Nanobody mutations against the UPF0102 protein Kole_1919

Target, Kole_1919 from Thermotogota: MDDMSLKKGKEFEERASKFLKKQGYKILARNVRYSFGELDIVARKGKTLVFVEVKGGNPDFPPRMRVDRAKLRRLELAAYKYIKDFSPKFEESRLDVIEVLSNGEINHLKGVGRW

Starting nanobody, numbered sequentially along the chain: QVQLVESGGGSAQPGGSLRLSCAVSGSKSSFVALGWFRQAPGKQRELVARIWARDGDTNYADSVKGRFTISRDNGWNTVYLQSNSLKPEDSAVYYCNVMVPGGSLFNLRHYWGQGTQVTVSS

This is the structural model for those sequences.
Amino acid sequence: MDDMSLKKGKEFEERASKFLKKQGYKILARNVRYSFGELDIVARKGKTLVFVEVKGGNPDFPPRMRVDRAKLRRLELAAYKYIKDFSPKFEESRLDVIEVLSNGEINHLKGVGRW
Amino acid sequence: QVQLVESGGGSAQPGGSLRLSCAVSGSKSSFVALGWFRQAPGKQRELVARIWARDGDTNYADSVKGRFTISRDNGWNTVYLQSNSLKPEDSAVYYCNVMVPGGSLFNLRHYWGQGTQVTVSS
């Protein structure tokens, strides 16, 4: 698809990973791909397993929980498969979104999705 | 809300067998996985066996493959661990565990039983 979008997405993921490490997260995996879905970053902080979706954003159009149902479904299947394959240690899990804004700021949205 | 009660622990001789049971009760019936973990003194809790509700797939620790079998009743009200060919290194507290979604599949939470002691003489 758009070559510029792919390069920016890779850059955003690197920045998100560095941000998470600075915040005390241990990165367990990156770019976990399955035929049916993928996970950008899998991390852990304490006893919490965190699946992280990385998105680009714009300061003038703040991020909302605009998660495509089909995308969310693929993420859930990938998370399920990851846990099944690797049996990571955790007591609870969640989905986070990290938005890397065009102005260089990073927003970390914890616990997105329905509860 | 989910309650887990283990039974069937005790002492065994090497090469013996024990059948552990876990009664599962509570309001939510939507389980992602049910399983058994164990913890020996000075060690971290480790997965022994797990059965996945969606497809019935199982996971076993390498140390118990071929010797232990996880199963459940049709209603998921009881989970069993048939532990054959027991060894002294199997001595541990065995915990029943369920993995439950808390509103979405990203909000998974583990629930634990009280544990039941298994002691295999050396």
């Amino acid at each position: 698809m758009d070559d510029m979008s792919l390069k920016k997405g890779k850059e955003f993921e690197e920045r998100a990973s560095k941000f998470l490490k600075k915040q005390g997260y241990k990165i367990l995996a990156r770019n976990v791909r399955y035929s049916f879905g993928e996970l950008d970053i899998v991390a852990r902080k304490g006893k919490t397993l965190v699946f992280v979706e990385v998105k680009g954003g714009n300061p003038d159009f703040p991020p909302r929980m605009r998660v495509d149902r089909a995308k969310l479904r693929r993420l859930e299947l990938a998370a399920y498969k990851y846990i099944k394959d690797f049996s990571p240690k955790f007591e609870e899990s969640r989905l986070d979104v990290i938005e890397v804004l065009s102005n260089g700021e990073i927003n970390h949205l914890k616990g997105v999705g329905r509860w | 809300q989910v309650q887990l009660v283990e039974s069937g622990g005790g002492s065994a001789q090497p090469g013996g067998s024990l059948r552990l049971s876990c009664a599962v009760s509570g309001s939510k019936s939507s389980f992602v996985a049910l399983g058994w973990f164990r913890q020996a003194p000075g060690k971290q809790r480790e997965l022994v066996a797990r059965i996945w509700a969606r497809d019935g797939d199982t996971n076993y620790a390498d140390s118990v493959k071929g010797r232990f079998t996880i199963s459940r009743d049709n209603g998921w009200n009881t989970v069993y661990l048939q532990s054959n060919s027991l060894k002294p290194e199997d001595s541990a507290v065995y915990y029943c565990n369920v993995m439950v979604p808390g509103g979405s599949l990203f909000n998974l939470r583990h629930y634990w039983g009280q544990g039941t002691q298994v002691t295999v003489s050396s």

All structures and binding outcomes here are computational predictions, and none has been measured.

1. Q: The starting nanobody is the first template. Its CDR3 residue L105 rests against E76 in a target helix. What does L105Y do?

A: Predicted binding is reduced, and L105 stays. Tyrosine still lies against target E76 but finds no new partner, so the larger ring probably adds bulk that this spot cannot use.

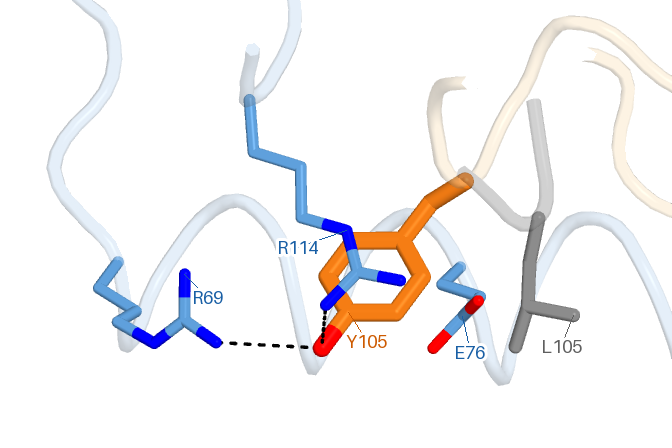
L105Y near target R69, E76 and R114, with the old side chain gray, the new one orange and target residues blue. The close-ups each come from a single predicted structure, whose polar contacts are dashed; only those that persist from model to model count as bonds in the text.

2. Q: In CDR2, D57 lies against target K84 and forms a salt bridge with it. How does D57W fare?

A: The mutant underperforms in silico and is dropped. Tryptophan touches target K84 but cannot pair with its positive charge, which is the likely cost. Elsewhere, binder R45 loses its hydrogen bond to target K89, and binder F106 leaves target L72.

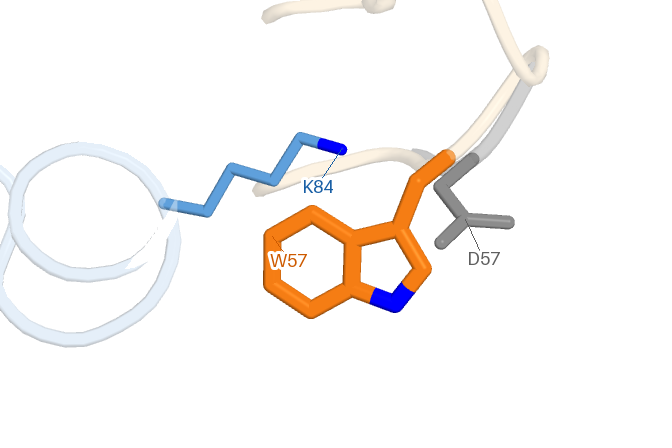
D57W beside target K84.

3. Q: In CDR3, L108 sets its side chain against target F90 while its backbone hydrogen-bonds to S93 in a target strand. What follows from L108S?

A: The modelled interface deteriorates sharply, so the template keeps leucine. Serine preserves the backbone bonds but loses target F90, and binder M99 and L105 shift to other partners. Backbone pairing alone seems insufficient here without a hydrophobic side chain covering the nearby surface.

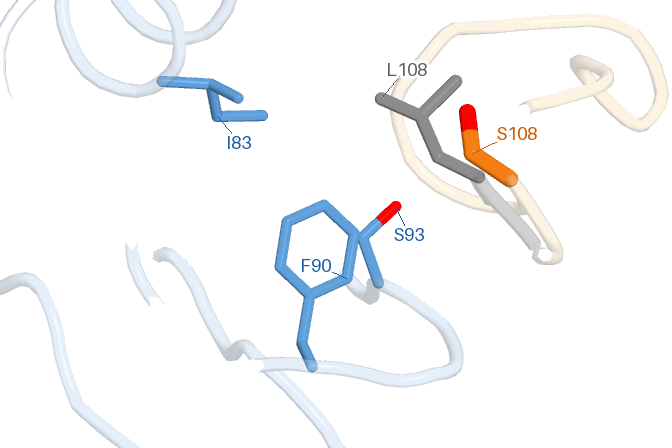
L108S with target I83, F90 and S93.

4. Q: R109 in CDR3 forms a salt bridge with target E92. What is the effect of R109K?

A: It is predicted to bind worse and is not kept. Lysine only grazes target E91 and E92, and binder F106 loses contact with target L72. Although the charge is the same, the bridge probably depends on arginine's longer reach and broad guanidinium group.

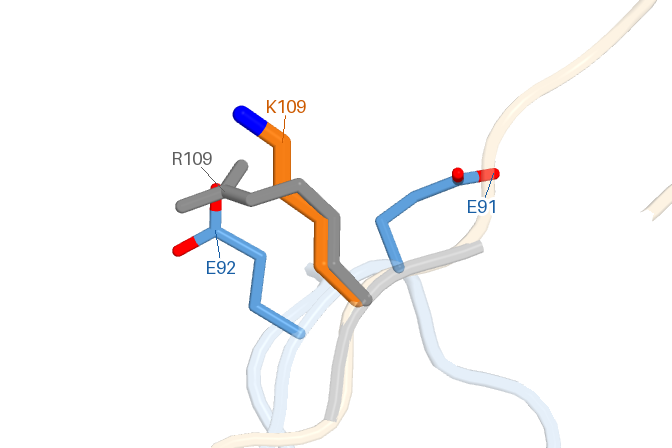
R109K with target E91 and E92.

5. Q: F106 in CDR3 sits among target L72, L75, E76, A79, R94 and L95, with its backbone hydrogen-bonded to target S93 and R94. How does F106H compare?

A: It is inferior by the score, and F106 remains. Histidine keeps the bond to target S93, touches L95 and G113, and hydrogen-bonds to the V112 backbone, but gives up the helix contacts and the R94 pairing. A polar ring appears poorly suited to this largely hydrophobic pocket.

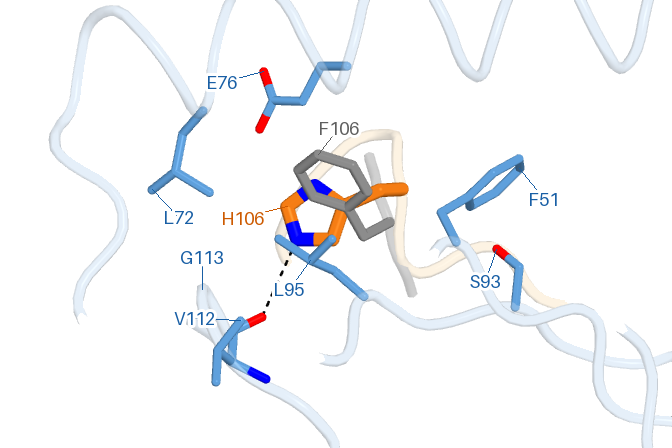
F106H among target F51, L72, E76, S93, L95, V112 and G113.

6. Q: S104 in CDR3 makes only glancing contact with target E76 and R114. What happens with S104A?

A: Predicted binding is reduced, leaving the template as it is. Alanine settles against target R114, and several contacts shift: binder R50 gains a hydrogen bond to target S87, for example, while binder W52 and L105 lose target Y80 and E76, respectively. These mixed changes offer no clear explanation.

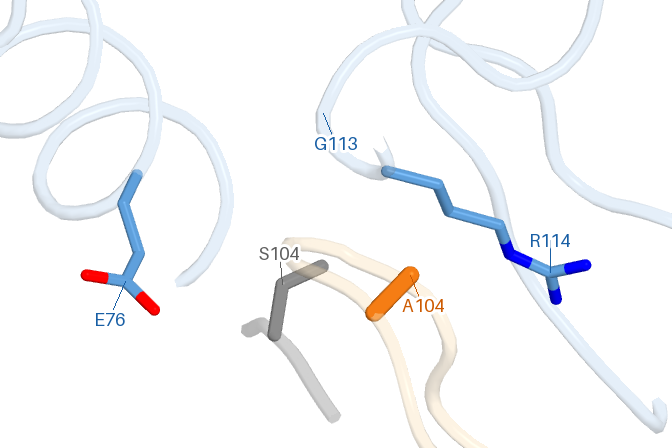
S104A near target E76, G113 and R114.

7. Q: Binder L108 contacts target F90 and pairs with the S93 backbone. H110, also in CDR3, contacts target F90 and E91 and pairs with the E91 backbone. What does L108P+H110Q do?

A: The mutant is predicted to bind far worse and is discarded. Proline stays against target S93 but loses F90, while glutamine keeps the E91 pairing and hydrogen-bonds to the F90 backbone. Binder F106 also loses its hold on target L72 and S93. Removing L108 is a plausible cause, given L108S, but neither mutation is tested alone.

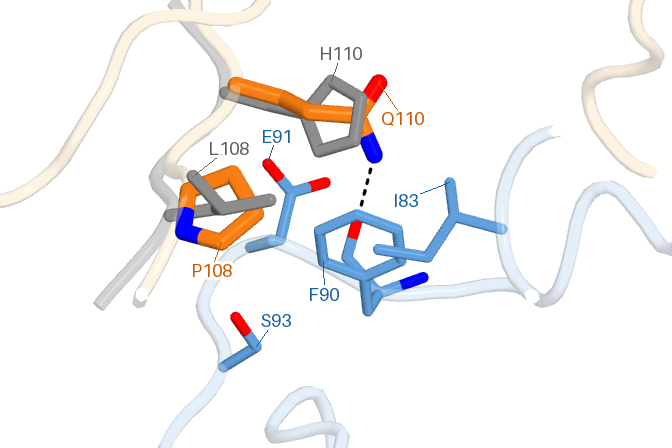
L108P+H110Q with target I83, F90, E91 and S93.

8. Q: G102 in CDR3 just brushes target W115, and binder H110 lies against target F90 and E91. How does G102E+H110L fare?

A: It outperforms the template in silico and takes its place. Binder E102 has no stable target contact, and L110 keeps the contacts histidine made. Binder S104 now meets target W115, and binder M99 moves from target I83 to F90. Leucine may suit the aromatic F90, or glutamate may reshape the loop, but the contacts do not settle which.

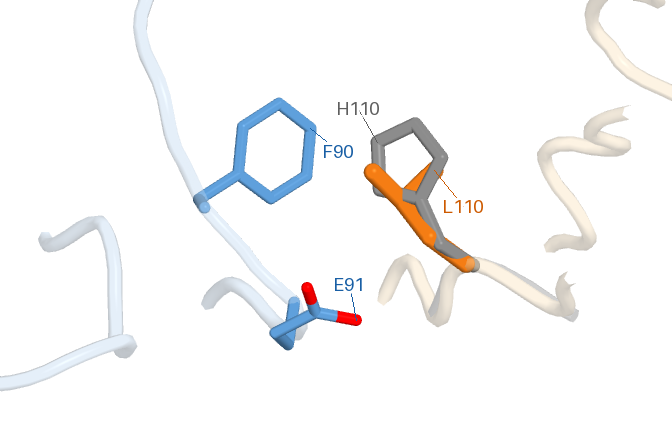
H110L with target F90 and E91.

9. Q: In the template carrying G102E+H110L, D57 still forms its salt bridge with target K84. What comes of D57E?

A: Predicted binding is essentially unchanged, and D57 is retained. Glutamate keeps both the packing and the bridge, while added CDR3 contacts with target Y80, R114 and W115 bring no net benefit. Together with D57W, this suggests that negative charge matters more here than side-chain length.

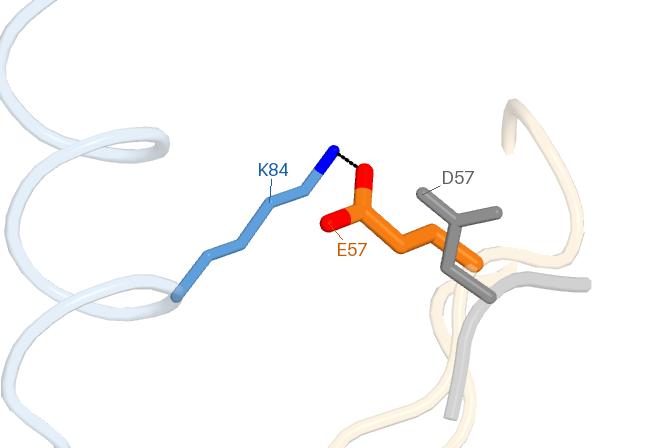
D57E beside target K84.

10. Q: R54 in CDR2 skims target Y80, binder F106 occupies the pocket by target L75, E76 and L95, and N107 in CDR3 scarcely reaches target S93, R94 and R114. What is the effect of R54M+F106L+N107D?

A: The modelled interface improves, and all three mutations enter the template. Binder D107 forms a salt bridge with target R114. Binder L106 keeps the backbone bonds and most pocket contacts and also reaches target F51, while M54 has no lasting partner. The new charge pair and leucine's fit are plausible contributors, though their effects are not separated.

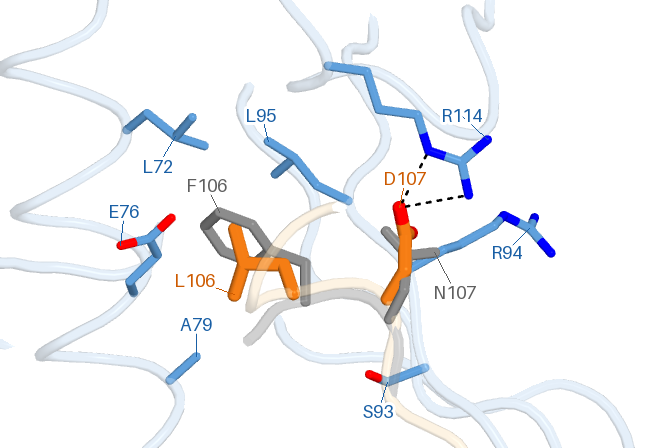
F106L+N107D with target L72, E76, A79, S93, R94, L95 and R114.

11. Q: Binder L110 rests on target F90 and E91 and pairs with the E91 backbone. What does the reversal L110H do?

A: The mutant is about level by the score, so L110 stays. Histidine makes the same contacts, and either side chain seems adequate. This hints that G102E mattered in mutant 8, although the template has changed since then.

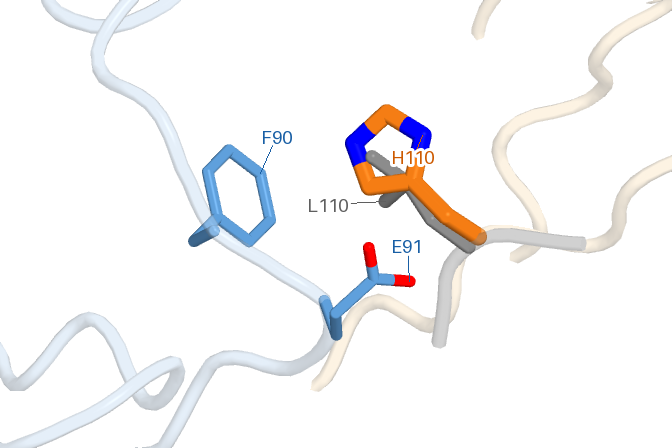
L110H with target F90 and E91.

12. Q: Binder L106 contacts target F51, L75, E76 and L95, binder D107 bridges to target R114, and binder L108 now leans on target Y80. How does L106Y+D107N+L108S compare?

A: It underperforms in silico and is set aside. Tyrosine keeps the pocket contacts and adds target L72. Asparagine trades the salt bridge for packing on target R114 and hydrogen bonds to the backbone of L95, V112 and G113, while serine loses target Y80. The lost charge pair and hydrophobic cover probably outweigh the additions, with L108S already unfavorable on its own.

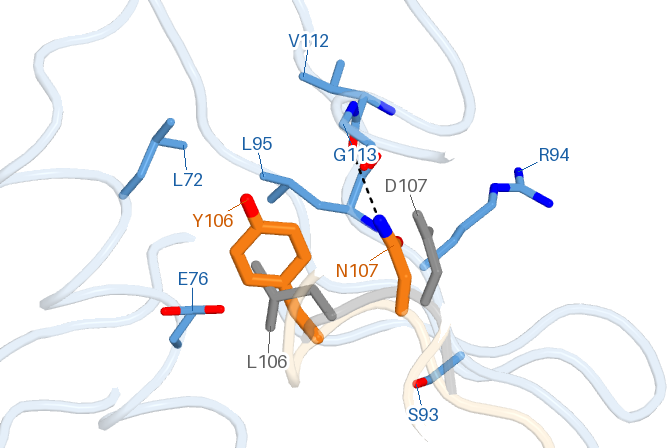
L106Y+D107N with target L72, E76, S93, R94, L95, V112 and G113.

13. Q: Binder L106 sits in the pocket lined by target F51, L75 and L95, and binder L108 touches target Y80. What follows from L106K+L108F?

A: Predicted binding is greatly reduced, and both leucines remain. Lysine reaches target L72 but loses F51, L75 and the backbone pairing with R94. Phenylalanine lies against target I83 and F90 instead of Y80. Putting a charge in a hydrophobic pocket is the likeliest cause, although the larger residue at binder position 108 may contribute.

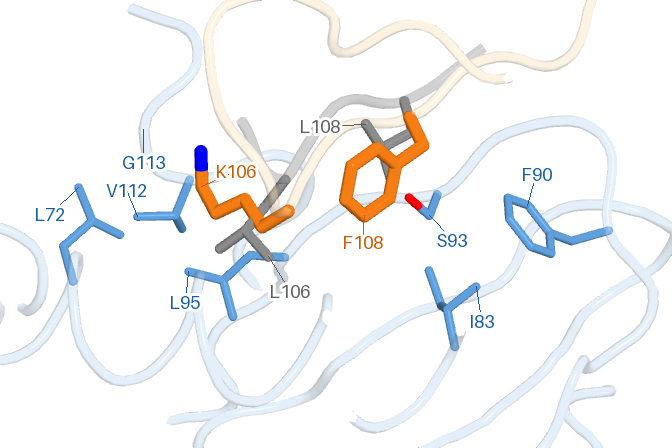
L106K+L108F with target L72, I83, F90, S93, L95, V112 and G113.

14. Q: D55 in CDR2 forms a salt bridge with target K84, and binder E102 has no regular partner. Binder L105 touches target E76 and hydrogen-bonds through its backbone to target Y80. What happens with D55N+E102D+L105V?

A: The mutant is inferior by the score and is not carried forward. Binder N55 only grazes target Y80 and K84, and D102 remains unengaged. Valine contacts target E76 and Y80 without the hydrogen bond. Either the lost bridge or a branched valine altering the loop could be responsible.

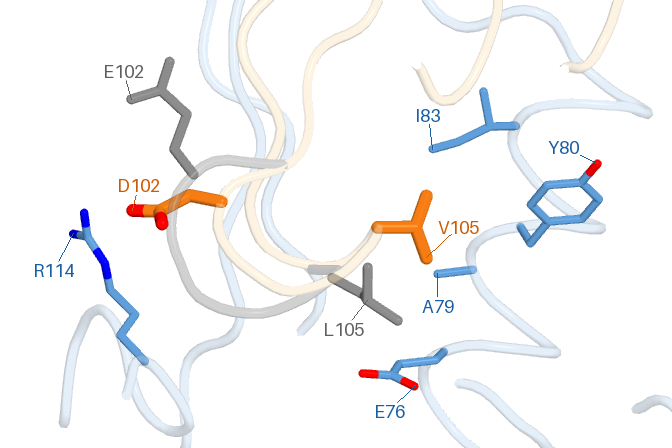
E102D+L105V with target E76, A79, Y80, I83 and R114.

15. Q: Binder D55 bridges to target K84, binder S104 brushes target G113 and R114, and binder L108 touches target Y80 while pairing with S93. How does D55F+S104G+L108I fare?

A: It is predicted to bind about as well, and the template stands. Phenylalanine exchanges the bridge for contact with target L77, glycine stays at the fringe, and isoleucine keeps leucine's contacts. New packing, including binder M54 on target R73 and binder N59 on target K84, may offset the lost charge pair.

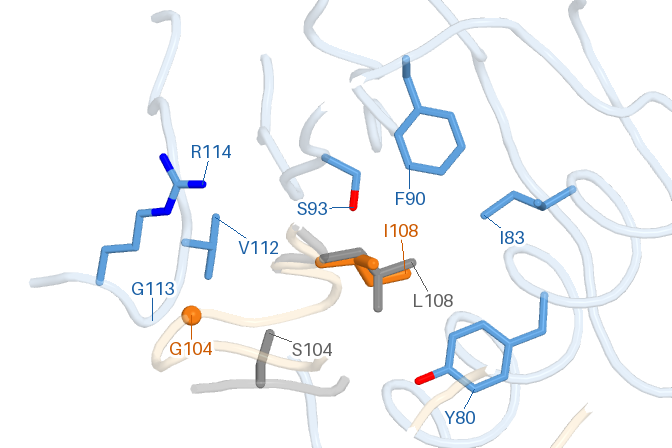
S104G+L108I with target Y80, I83, F90, S93, V112, G113 and R114.

16. Q: P101 in CDR3 makes no consistent contact with the target. What does P101A do?

A: Predicted binding is improved, and the mutation is kept. Alanine also lacks a stable target contact, but binder S104 gains a hydrogen bond to target E76, while binder R109 comes near the like-charged target R114. Removing proline's backbone constraint may let the loop settle more favorably.

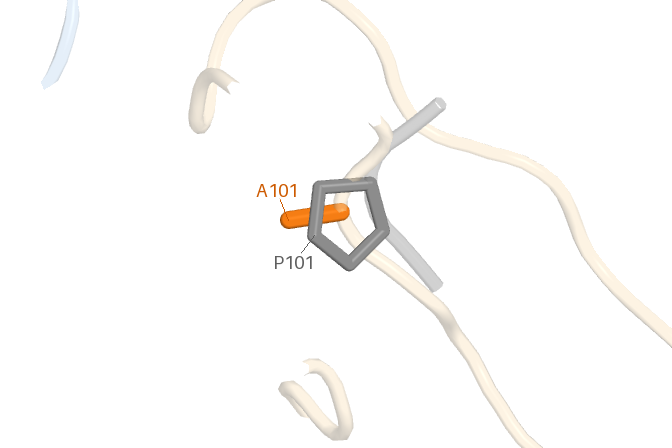
P101A, with no target residue close enough to be drawn.

The best design overall carries R54M+P101A+G102E+F106L+N107D+H110L. It is predicted to bind far better than the starting nanobody, and its interface is modelled with confidence.

Final sequence: QVQLVESGGGSAQPGGSLRLSCAVSGSKSSFVALGWFRQAPGKQRELVARIWAMDGDTNYADSVKGRFTISRDNGWNTVYLQSNSLKPEDSAVYYCNVMVAEGSLLDLRLYWGQGTQVTVSS

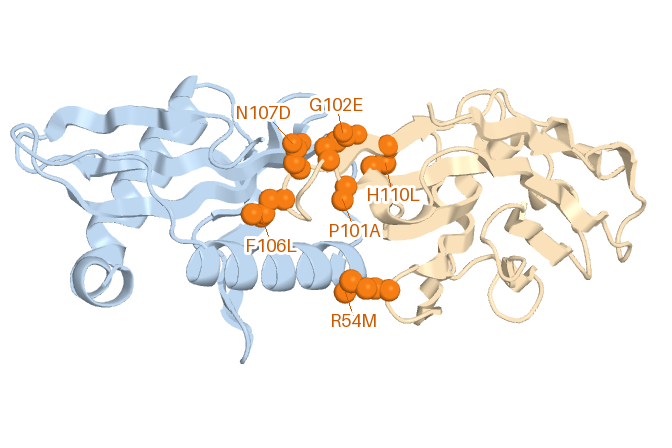
The final complex, with the target pale blue, the binder pale orange and side chains that differ from the start as orange spheres.

The predictions favor a binder whose CDR3 runs along the target strand from E91 to R94, pairing backbones through binder positions 106, 108 and 110. Position 106 is best served by a hydrophobic side chain, leucine or phenylalanine, in the pocket around target L75 and L95. Position 108 favors leucine, or possibly isoleucine, near target F90 and Y80, while position 110 accepts leucine or histidine. Against the target helix, binder V32, W52 and L105 cover Y80 and its neighbors, and alanine is preferred to proline at binder position 101.

Around this core, the predictions favor matched charges: binder D107 with target R114, binder R109 with target E92, and an acidic residue at binder position 57 with target K84. Binder D55 also pairs with K84 but appears replaceable alongside other changes. The binder changes to avoid are histidine or lysine at 106, serine or proline at 108, lysine at 109, tryptophan at 57, tyrosine at 105 and alanine at 104, though the evidence against K106 and P108 comes only from combined mutations.